The target was a bacterial RiboL-PSP-HEPN domain-containing protein.

Target sequence: MVNQTDFVDHLRKRMNISIEEGFYIESISCSYAIIENRTKRIVEHLGKRARKMSLDQKIEFIYNEIREKNQNTDSDLKKLIGYLKYRLEKSDIMIVDPVKSYNDCKSDKLSFCNINKVYKFKEQRNKLVHDLATYDSSNPSLIDFDSYINLAMLGKYVAEELSRIASGLKRKKSAL

Starting minibinder sequence: SDDYDPDFSEEELEYVIELAAAFEKWSKDPEKYGGDPKKPKKSAHQLRMYALVFAAMKNPAAQEIFLKQ

Modelled complex:
Amino acid sequence: MVNQTDFVDHLRKRMNISIEEGFYIESISCSYAIIENRTKRIVEHLGKRARKMSLDQKIEFIYNEIREKNQNTDSDLKKLIGYLKYRLEKSDIMIVDPVKSYNDCKSDKLSFCNINKVYKFKEQRNKLVHDLATYDSSNPSLIDFDSYINLAMLGKYVAEELSRIASGLKRKKSAL
Amino acid sequence: SDDYDPDFSEEELEYVIELAAAFEKWSKDPEKYGGDPKKPKKSAHQLRMYALVFAAMKNPAAQEIFLKQ
């Protein structure tokens, strides 16, 4: 059985090595796995079982918990959500509209991608997977793997910031 | 219980694996397979690692393989 800390540490090592070597598809896969793991931890710290939640569902949960923070009667949980909101906004990971729901914001994907870097990475990584899956293997010269450097760097940034935020949230929870 | 995951599919992953195999063949015989001989091994590695990381997110045995990479 693999320790999850060891798994995430190895993902981070491969993410950094692969960017240095120009293996941007490998780096994107590592970043995505870190983001999935770290968003799961954030959801769990907020008191929800994250089992079988997709990344989109985890982003939606986090968004709605922040938007509805003042309706929560648990004082410690309100403090945790306030910390999470502060950290996400400071790193430009997610800006929560106090009025519009997640689904309302998502209805304008371009605008939402500009204010939610986790969602932007998720959407662009999903497009990459679909593009690869429709590729004609008889003519692989049509793929320009070097063109994915910006997506790889976005993934690294989001993965690293979410890792810091999840760790900080754990420490904040322990101090309450 | 609903196990649906809208972000990707097993069919899409199988295409990524097949594409990695195609690039590997091209690294060995680029004239026969009409590929770009400049990058076939680099491309095959990236796609194999993509597939391995995806499997490792869901499968403990794949995690053990990934830790050796």

Every structure and outcome here was a computed prediction, not a laboratory measurement.

The first candidate carried Glu12→Pro in the binder's first helix, where the glutamate had hydrogen-bonded to target His130 and rested against Ala133. Under this replacement, predicted affinity held steady, and the starting design remained the baseline. Proline made no lasting contact, the pose shifted, and binder Glu11 formed a salt bridge with target Arg125, which may have offset the loss.

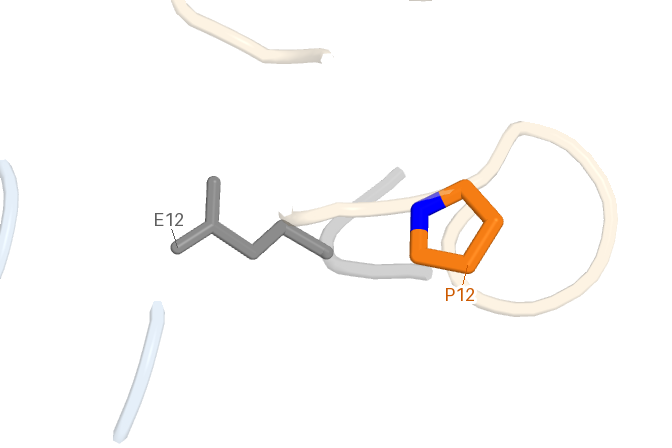
Glu12→Pro, with the old binder overlaid on the new pose, the old side chain gray and the new orange; target residues, elsewhere blue, were too distant to draw. These views use one predicted model apiece and draw its polar contacts as dashes; the text counts only contacts that most of the models share.

Gln63→Ile changed a third-helix residue that lay against target Val2 and Phe7. With isoleucine, the binder was predicted to rank far below the baseline. No reliable pose emerged, so contacts could not explain the drop, although a β-branched side chain may have suited the helix poorly.

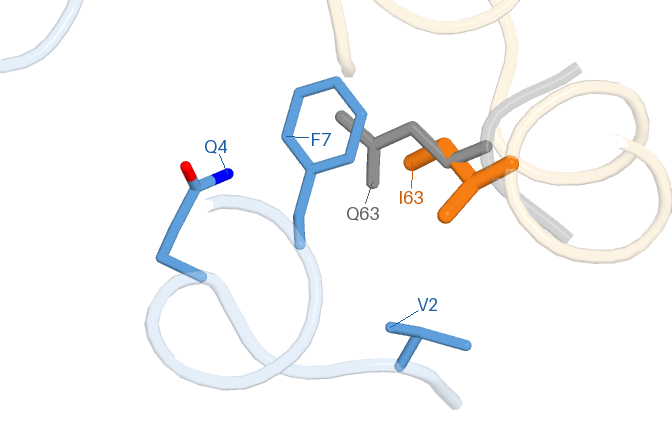
Gln63→Ile beside target Val2, Gln4 and Phe7.

Phe8→Val and Lys39→Ala came together. The loop phenylalanine had touched target Arg125 and Val129, and the second-helix lysine had paired with target Asp146. Predicted binding after these replacements was far worse than the baseline's. The binder could not be placed with confidence, and lost packing, the lost charge pair or both could have been responsible.

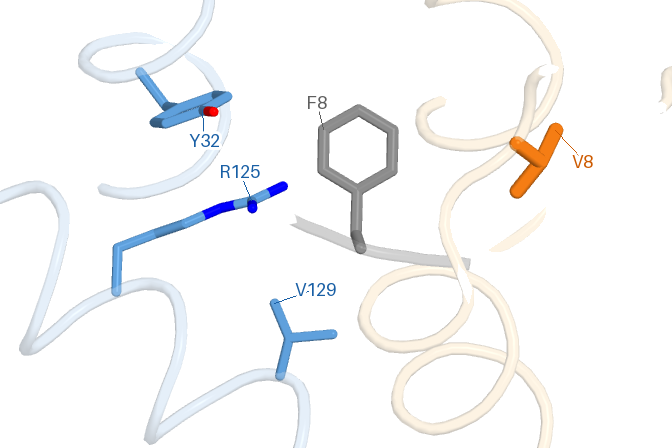
Phe8→Val, overlaid on the earlier pose, with target Tyr32, Arg125 and Val129.

The next candidate combined Asp5→Ile with Phe66→Val. The loop aspartate had only grazed target Ser54, whereas the third-helix phenylalanine had covered target Phe7, His10, Leu11 and Arg14. Under the pair, computed affinity went down. Valine kept the backbone hydrogen bond to His10 but packed only against Phe7, and the pose shifted. The smaller side chain probably left this patch underfilled, though its effect was not isolated.

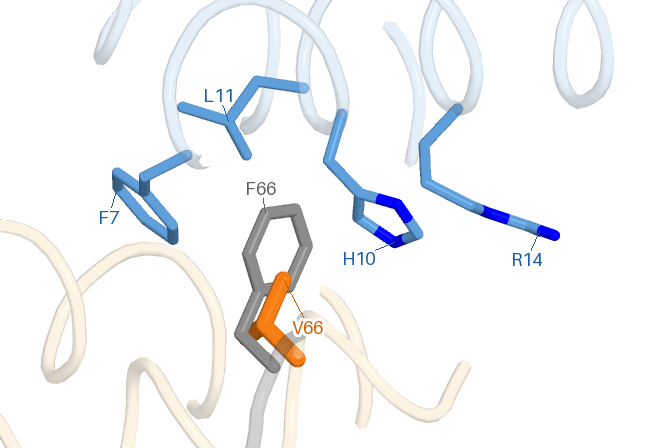
Phe66→Val with target Phe7, His10, Leu11 and Arg14.

Gln63→Phe put an aromatic ring where glutamine had met target Val2 and Phe7. With this replacement, the binder was expected to fall far below the baseline. Its placement was again uncertain, suggesting that nonpolar neighbors alone did not make this a site for a hydrophobic residue.

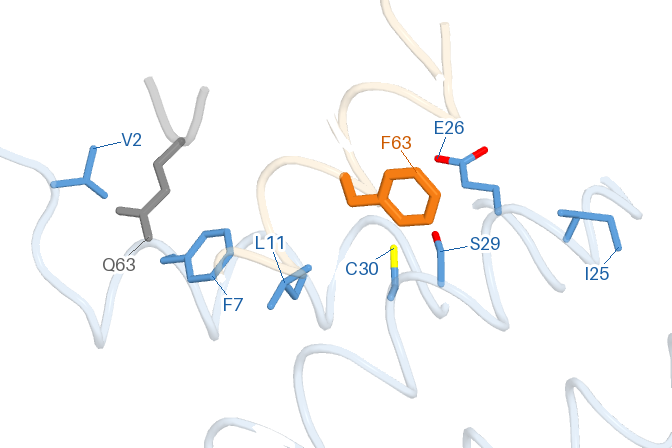
Gln63→Phe, overlaid on the earlier pose, with target residues including Val2, Phe7 and Leu11.

Leu19→Lys altered a first-helix residue that leaned on target Tyr135 and Ser137. Modelled binding afterward was far worse than the baseline's. No dependable pose was found; a plausible reason was the cost of removing water from a charged group where leucine had fitted against the target loop.

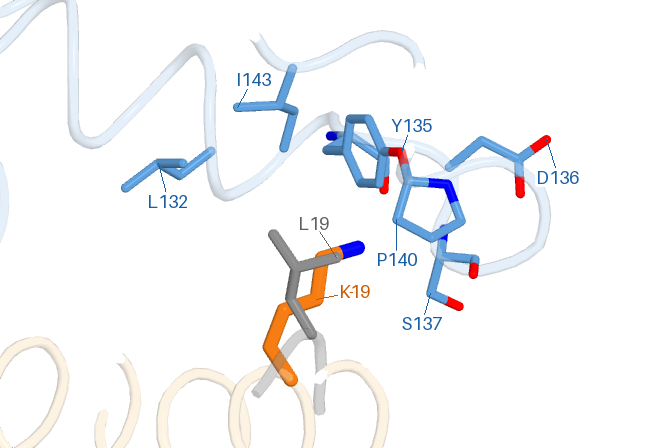
Leu19→Lys, overlaid on the earlier pose, with target residues including Leu132, Tyr135 and Ser137.

Asp3→Phe, in the binder's N-terminal loop, replaced the salt-bridge partner of target Lys52. Under this replacement, predicted affinity rose sharply, and the candidate became the baseline. The ring lay against target Tyr32 and Glu36, binder Asp5 paired with target Arg125, and binder Asp7 no longer sat near the like charge of Glu36. New packing and better-placed loop charges probably both contributed.

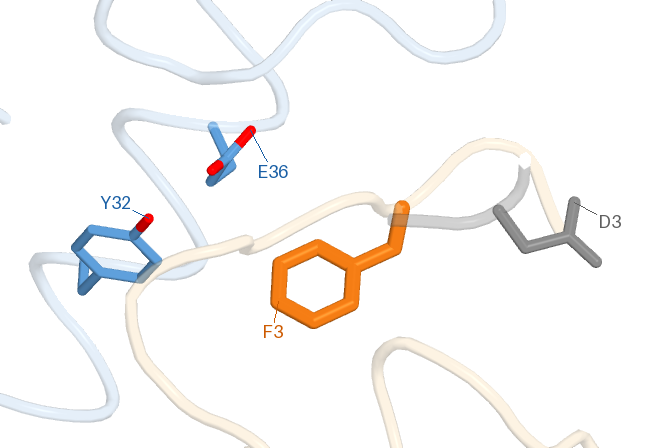
Asp3→Phe with target Tyr32 and Glu36, the old binder overlaid on the new pose.

Phe3→Trp enlarged the ring that touched target Tyr32 and Glu36. With tryptophan, the binder was predicted to rank far below the new baseline. The indole found no stable partner, binder Tyr4 and Pro6 left target Ser54, and the Asp5 salt bridge disappeared. This arrangement of the loop apparently could not accommodate the larger ring.

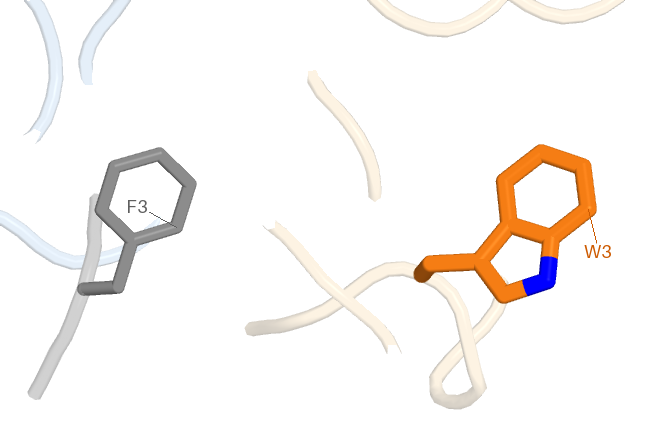
Phe3→Trp, the old binder overlaid on the new pose, with no target residue near enough to draw.

Tyr4→Phe removed the hydroxyl from a loop residue lying along target Lys52, Met53 and Ser54. Computed binding after this replacement was far worse than the baseline's. The ring relocated to target Phe7, Ala33 and Asn37, while binder Phe3 lost target Glu36 and binder Asp5 lost its salt bridge. The hydroxyl may have favored the original, more polar site and so kept the loop in register.

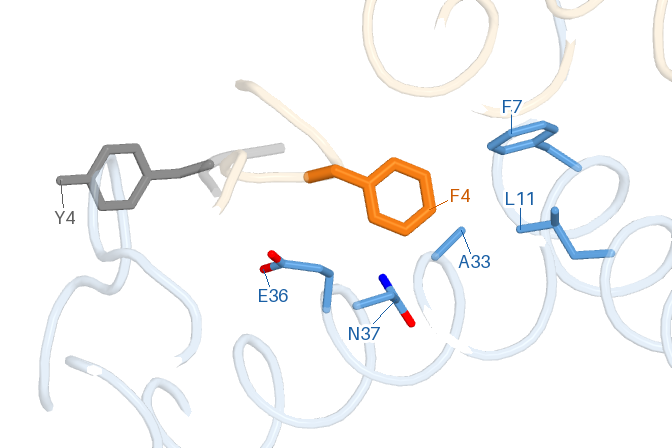
Tyr4→Phe with target residues including Phe7, Ala33 and Asn37, the old binder overlaid on the new pose.

Asp5→Leu was paired with Gln46→Ile. The aspartate had bridged to target Arg125; the second-helix glutamine had touched target Phe23, Ile25 and Phe145 and hydrogen-bonded to the backbone of Tyr24 and Ile25. Under these replacements, predicted affinity fell steeply, and no trustworthy pose remained. Neither new side chain could reproduce those polar interactions, but their separate costs were unknown.

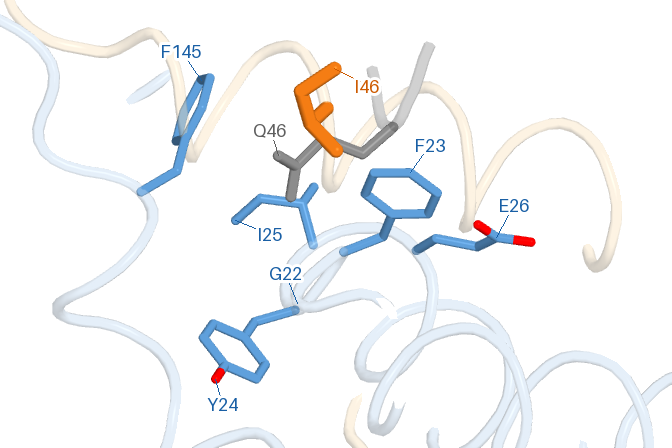
Gln46→Ile, overlaid on the earlier pose, with target residues including Phe23, Tyr24, Ile25 and Phe145.

Gln63→Lys replaced a glutamine that, in this baseline, hydrogen-bonded to target Gln4 besides touching Val2 and Phe7. With lysine, the binder was expected to rank alongside the baseline, which was retained. The packing survived without the hydrogen bond, suggesting that a flexible chain with a polar tip was sufficient.

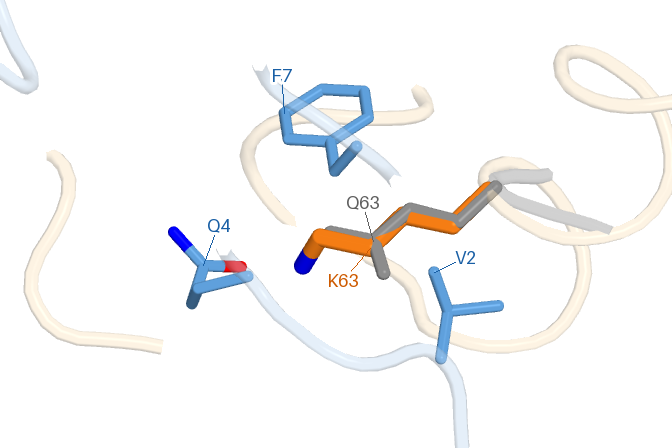
Gln63→Lys with target Val2, Gln4 and Phe7.

Gln63→Leu set a nonpolar side chain among the same three target residues. Predicted binding after this replacement was worse than the baseline's. Leucine still touched Val2 and Phe7, but the bond to Gln4 was absent, as was a backbone hydrogen bond between binder Gln69 and target Arg14. Since lysine also lacked the Gln4 bond, polarity seemed a better explanation than that bond for the pattern at this position.

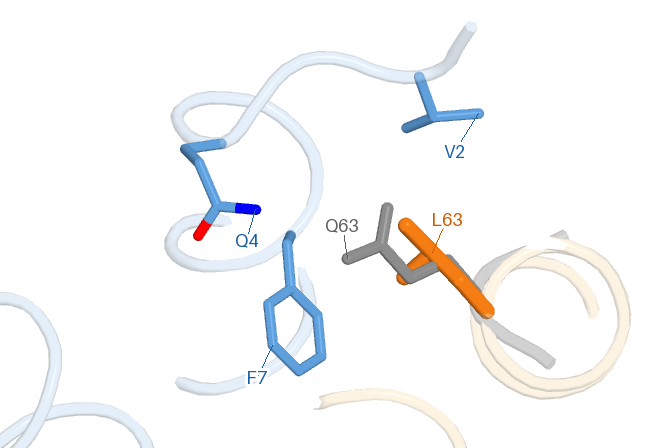
Gln63→Leu with target Val2, Gln4 and Phe7.

Val53→Ile and Met57→Gln both lay in the second helix. Valine had fitted against target Leu11, Ser29 and Cys30, and methionine against Ala33 and Glu36. Under the pair, modelled affinity dropped greatly. In a shifted pose, isoleucine kept only target Ser29, glutamine met target Phe7 and Ala33, and the binder's N-terminal loop lost contacts. Either added bulk or added polarity might have disturbed the seating of the helix.

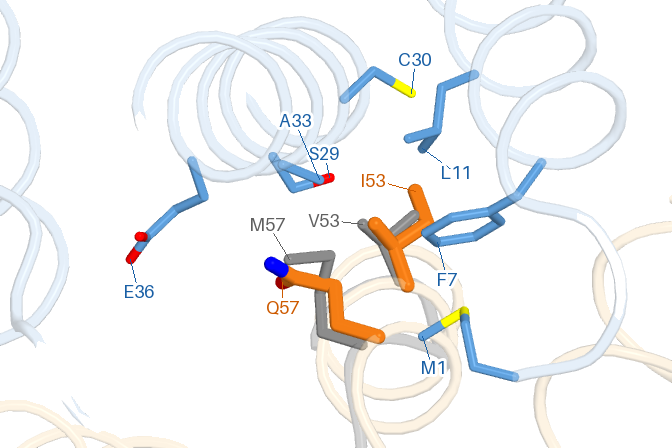
Val53→Ile and Met57→Gln with target residues including Phe7, Leu11, Ser29 and Ala33.

Ser43→Gln and Tyr50→Phe changed the same helix. Serine had touched target Phe145; tyrosine had met target Ile25, Ser29 and Val129 and hydrogen-bonded to Arg125. With both replacements, the binder was predicted to rank above the baseline, and both were carried forward. Glutamine reached the backbone of target Ile143 with a hydrogen bond and packed against Ile143 and Phe145, while phenylalanine added target Leu128 and Leu132. Longer reach and a better nonpolar match were both plausible, and neither could be credited alone.

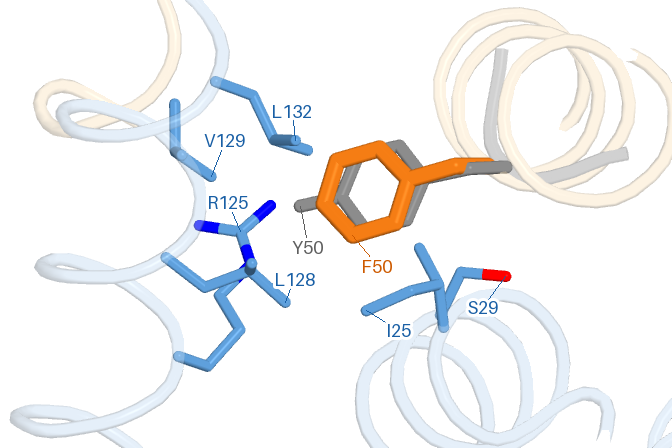
Tyr50→Phe with target Ile25, Ser29, Arg125, Leu128, Val129 and Leu132.

Phe54→Leu, one helical turn along, replaced a ring that had merely brushed target Arg125. Computed binding afterward was better than the baseline's, and this candidate took its place. Leucine settled against target Val129, perhaps fitting where the rigid ring could not. The N-terminal loop also rearranged, with binder Asp2 engaging target Gln4 and Arg41, so the gain need not have been wholly local.

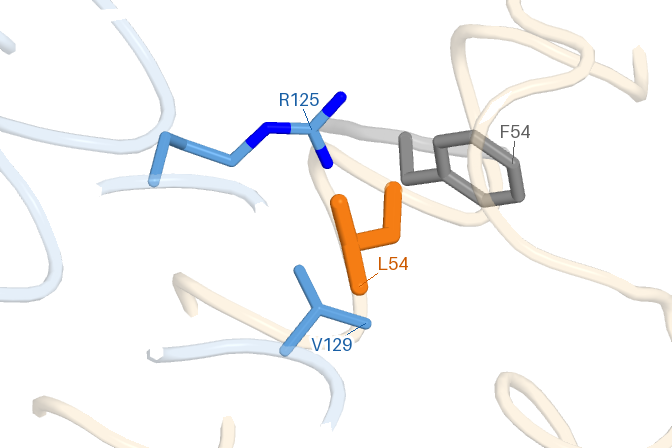
Phe54→Leu with target Arg125 and Val129.

Phe3→Trp was then made in this baseline, where the phenylalanine lay against target Phe7, Leu11, Ala33 and Asn37. Under the replacement, predicted affinity was about unchanged, and phenylalanine stayed. Tryptophan occupied much the same site, touching target Val8 and hydrogen-bonding to Gln4. The contrast with its earlier result suggested that tolerance for size depended on where the loop presented the ring.

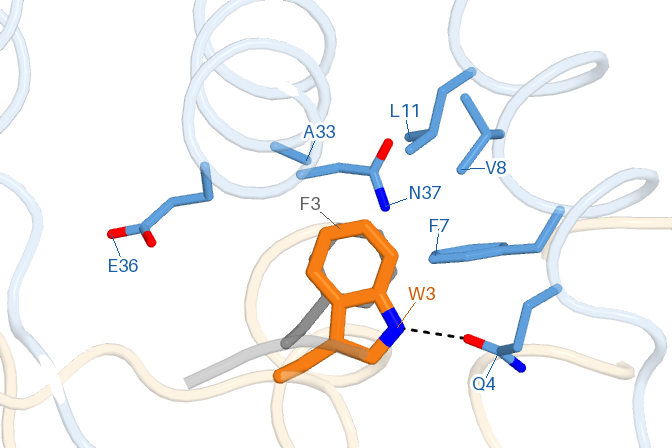
Phe3→Trp with target residues including Gln4, Phe7, Val8, Ala33 and Asn37.

Val53→Ile alone enlarged a residue now touching target Leu11 and Ser29. With isoleucine, the binder was expected to rank level with the baseline, which kept its valine. The side chain retained Ser29 and traded Leu11 for target Cys30. This tolerance pointed toward Met57→Gln, or the combination, as the cause of the earlier drop, although the baselines differed.

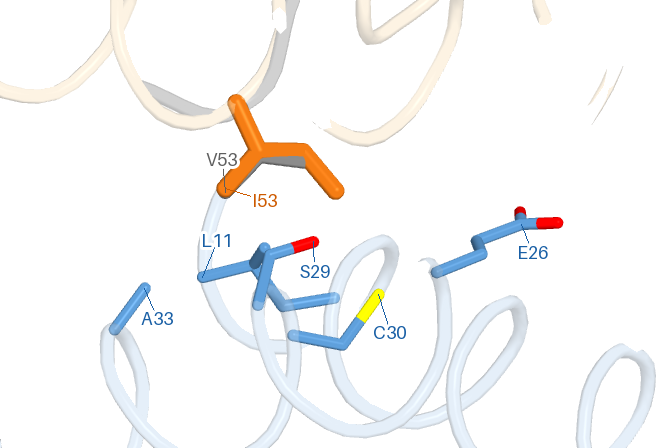
Val53→Ile with target residues including Leu11, Ser29 and Cys30.

Tyr33→Met changed a binder loop residue with no persistent target contact. Predicted binding afterward was on par with the baseline's, and the replacement was not kept. Methionine likewise found no partner, consistent with a position outside the interface.

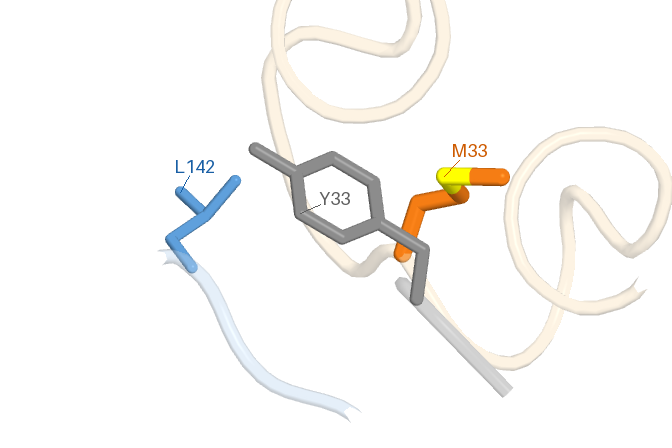
Tyr33→Met with target Leu142.

The best design overall carried Asp3→Phe, Ser43→Gln, Tyr50→Phe and Phe54→Leu. It had a confidently modelled interface and was predicted to bind far better than the start.

Final sequence: SDFYDPDFSEEELEYVIELAAAFEKWSKDPEKYGGDPKKPKKQAHQLRMFALVLAAMKNPAAQEIFLKQ

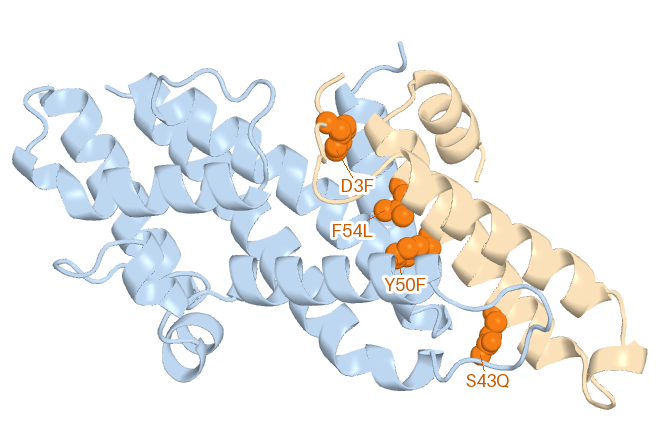
The final complex, target pale blue and binder pale orange, with side chains that differ from the start as orange spheres.

Against this target, the predictions favored a second helix with a nonpolar face: Phe50 among target Ile25, Leu128, Val129 and Leu132, valine or isoleucine at 53, leucine at 54 and probably methionine at 57. Beside that face, the preferred design used Gln43 and Gln46 to hydrogen-bond to the target backbone. On the flanking helices it kept Leu19 against target Tyr135 and the broad ring of Phe66 over target Phe7 and His10. The evidence for positions 43, 46, 50, 57 and 66 came only from paired replacements.

In the binder's N-terminal loop, the predictions favored phenylalanine at 3 and tyrosine at 4, with Asp5 placed to pair with target Arg125; tryptophan at 3 was tolerated in only one loop arrangement. Position 63 was best served by a flexible, polar-tipped glutamine or lysine. The predictions disfavored hydrophobic residues there, lysine at 19, removal of the Tyr4 hydroxyl, and the joint trimming of Phe8 and Lys39.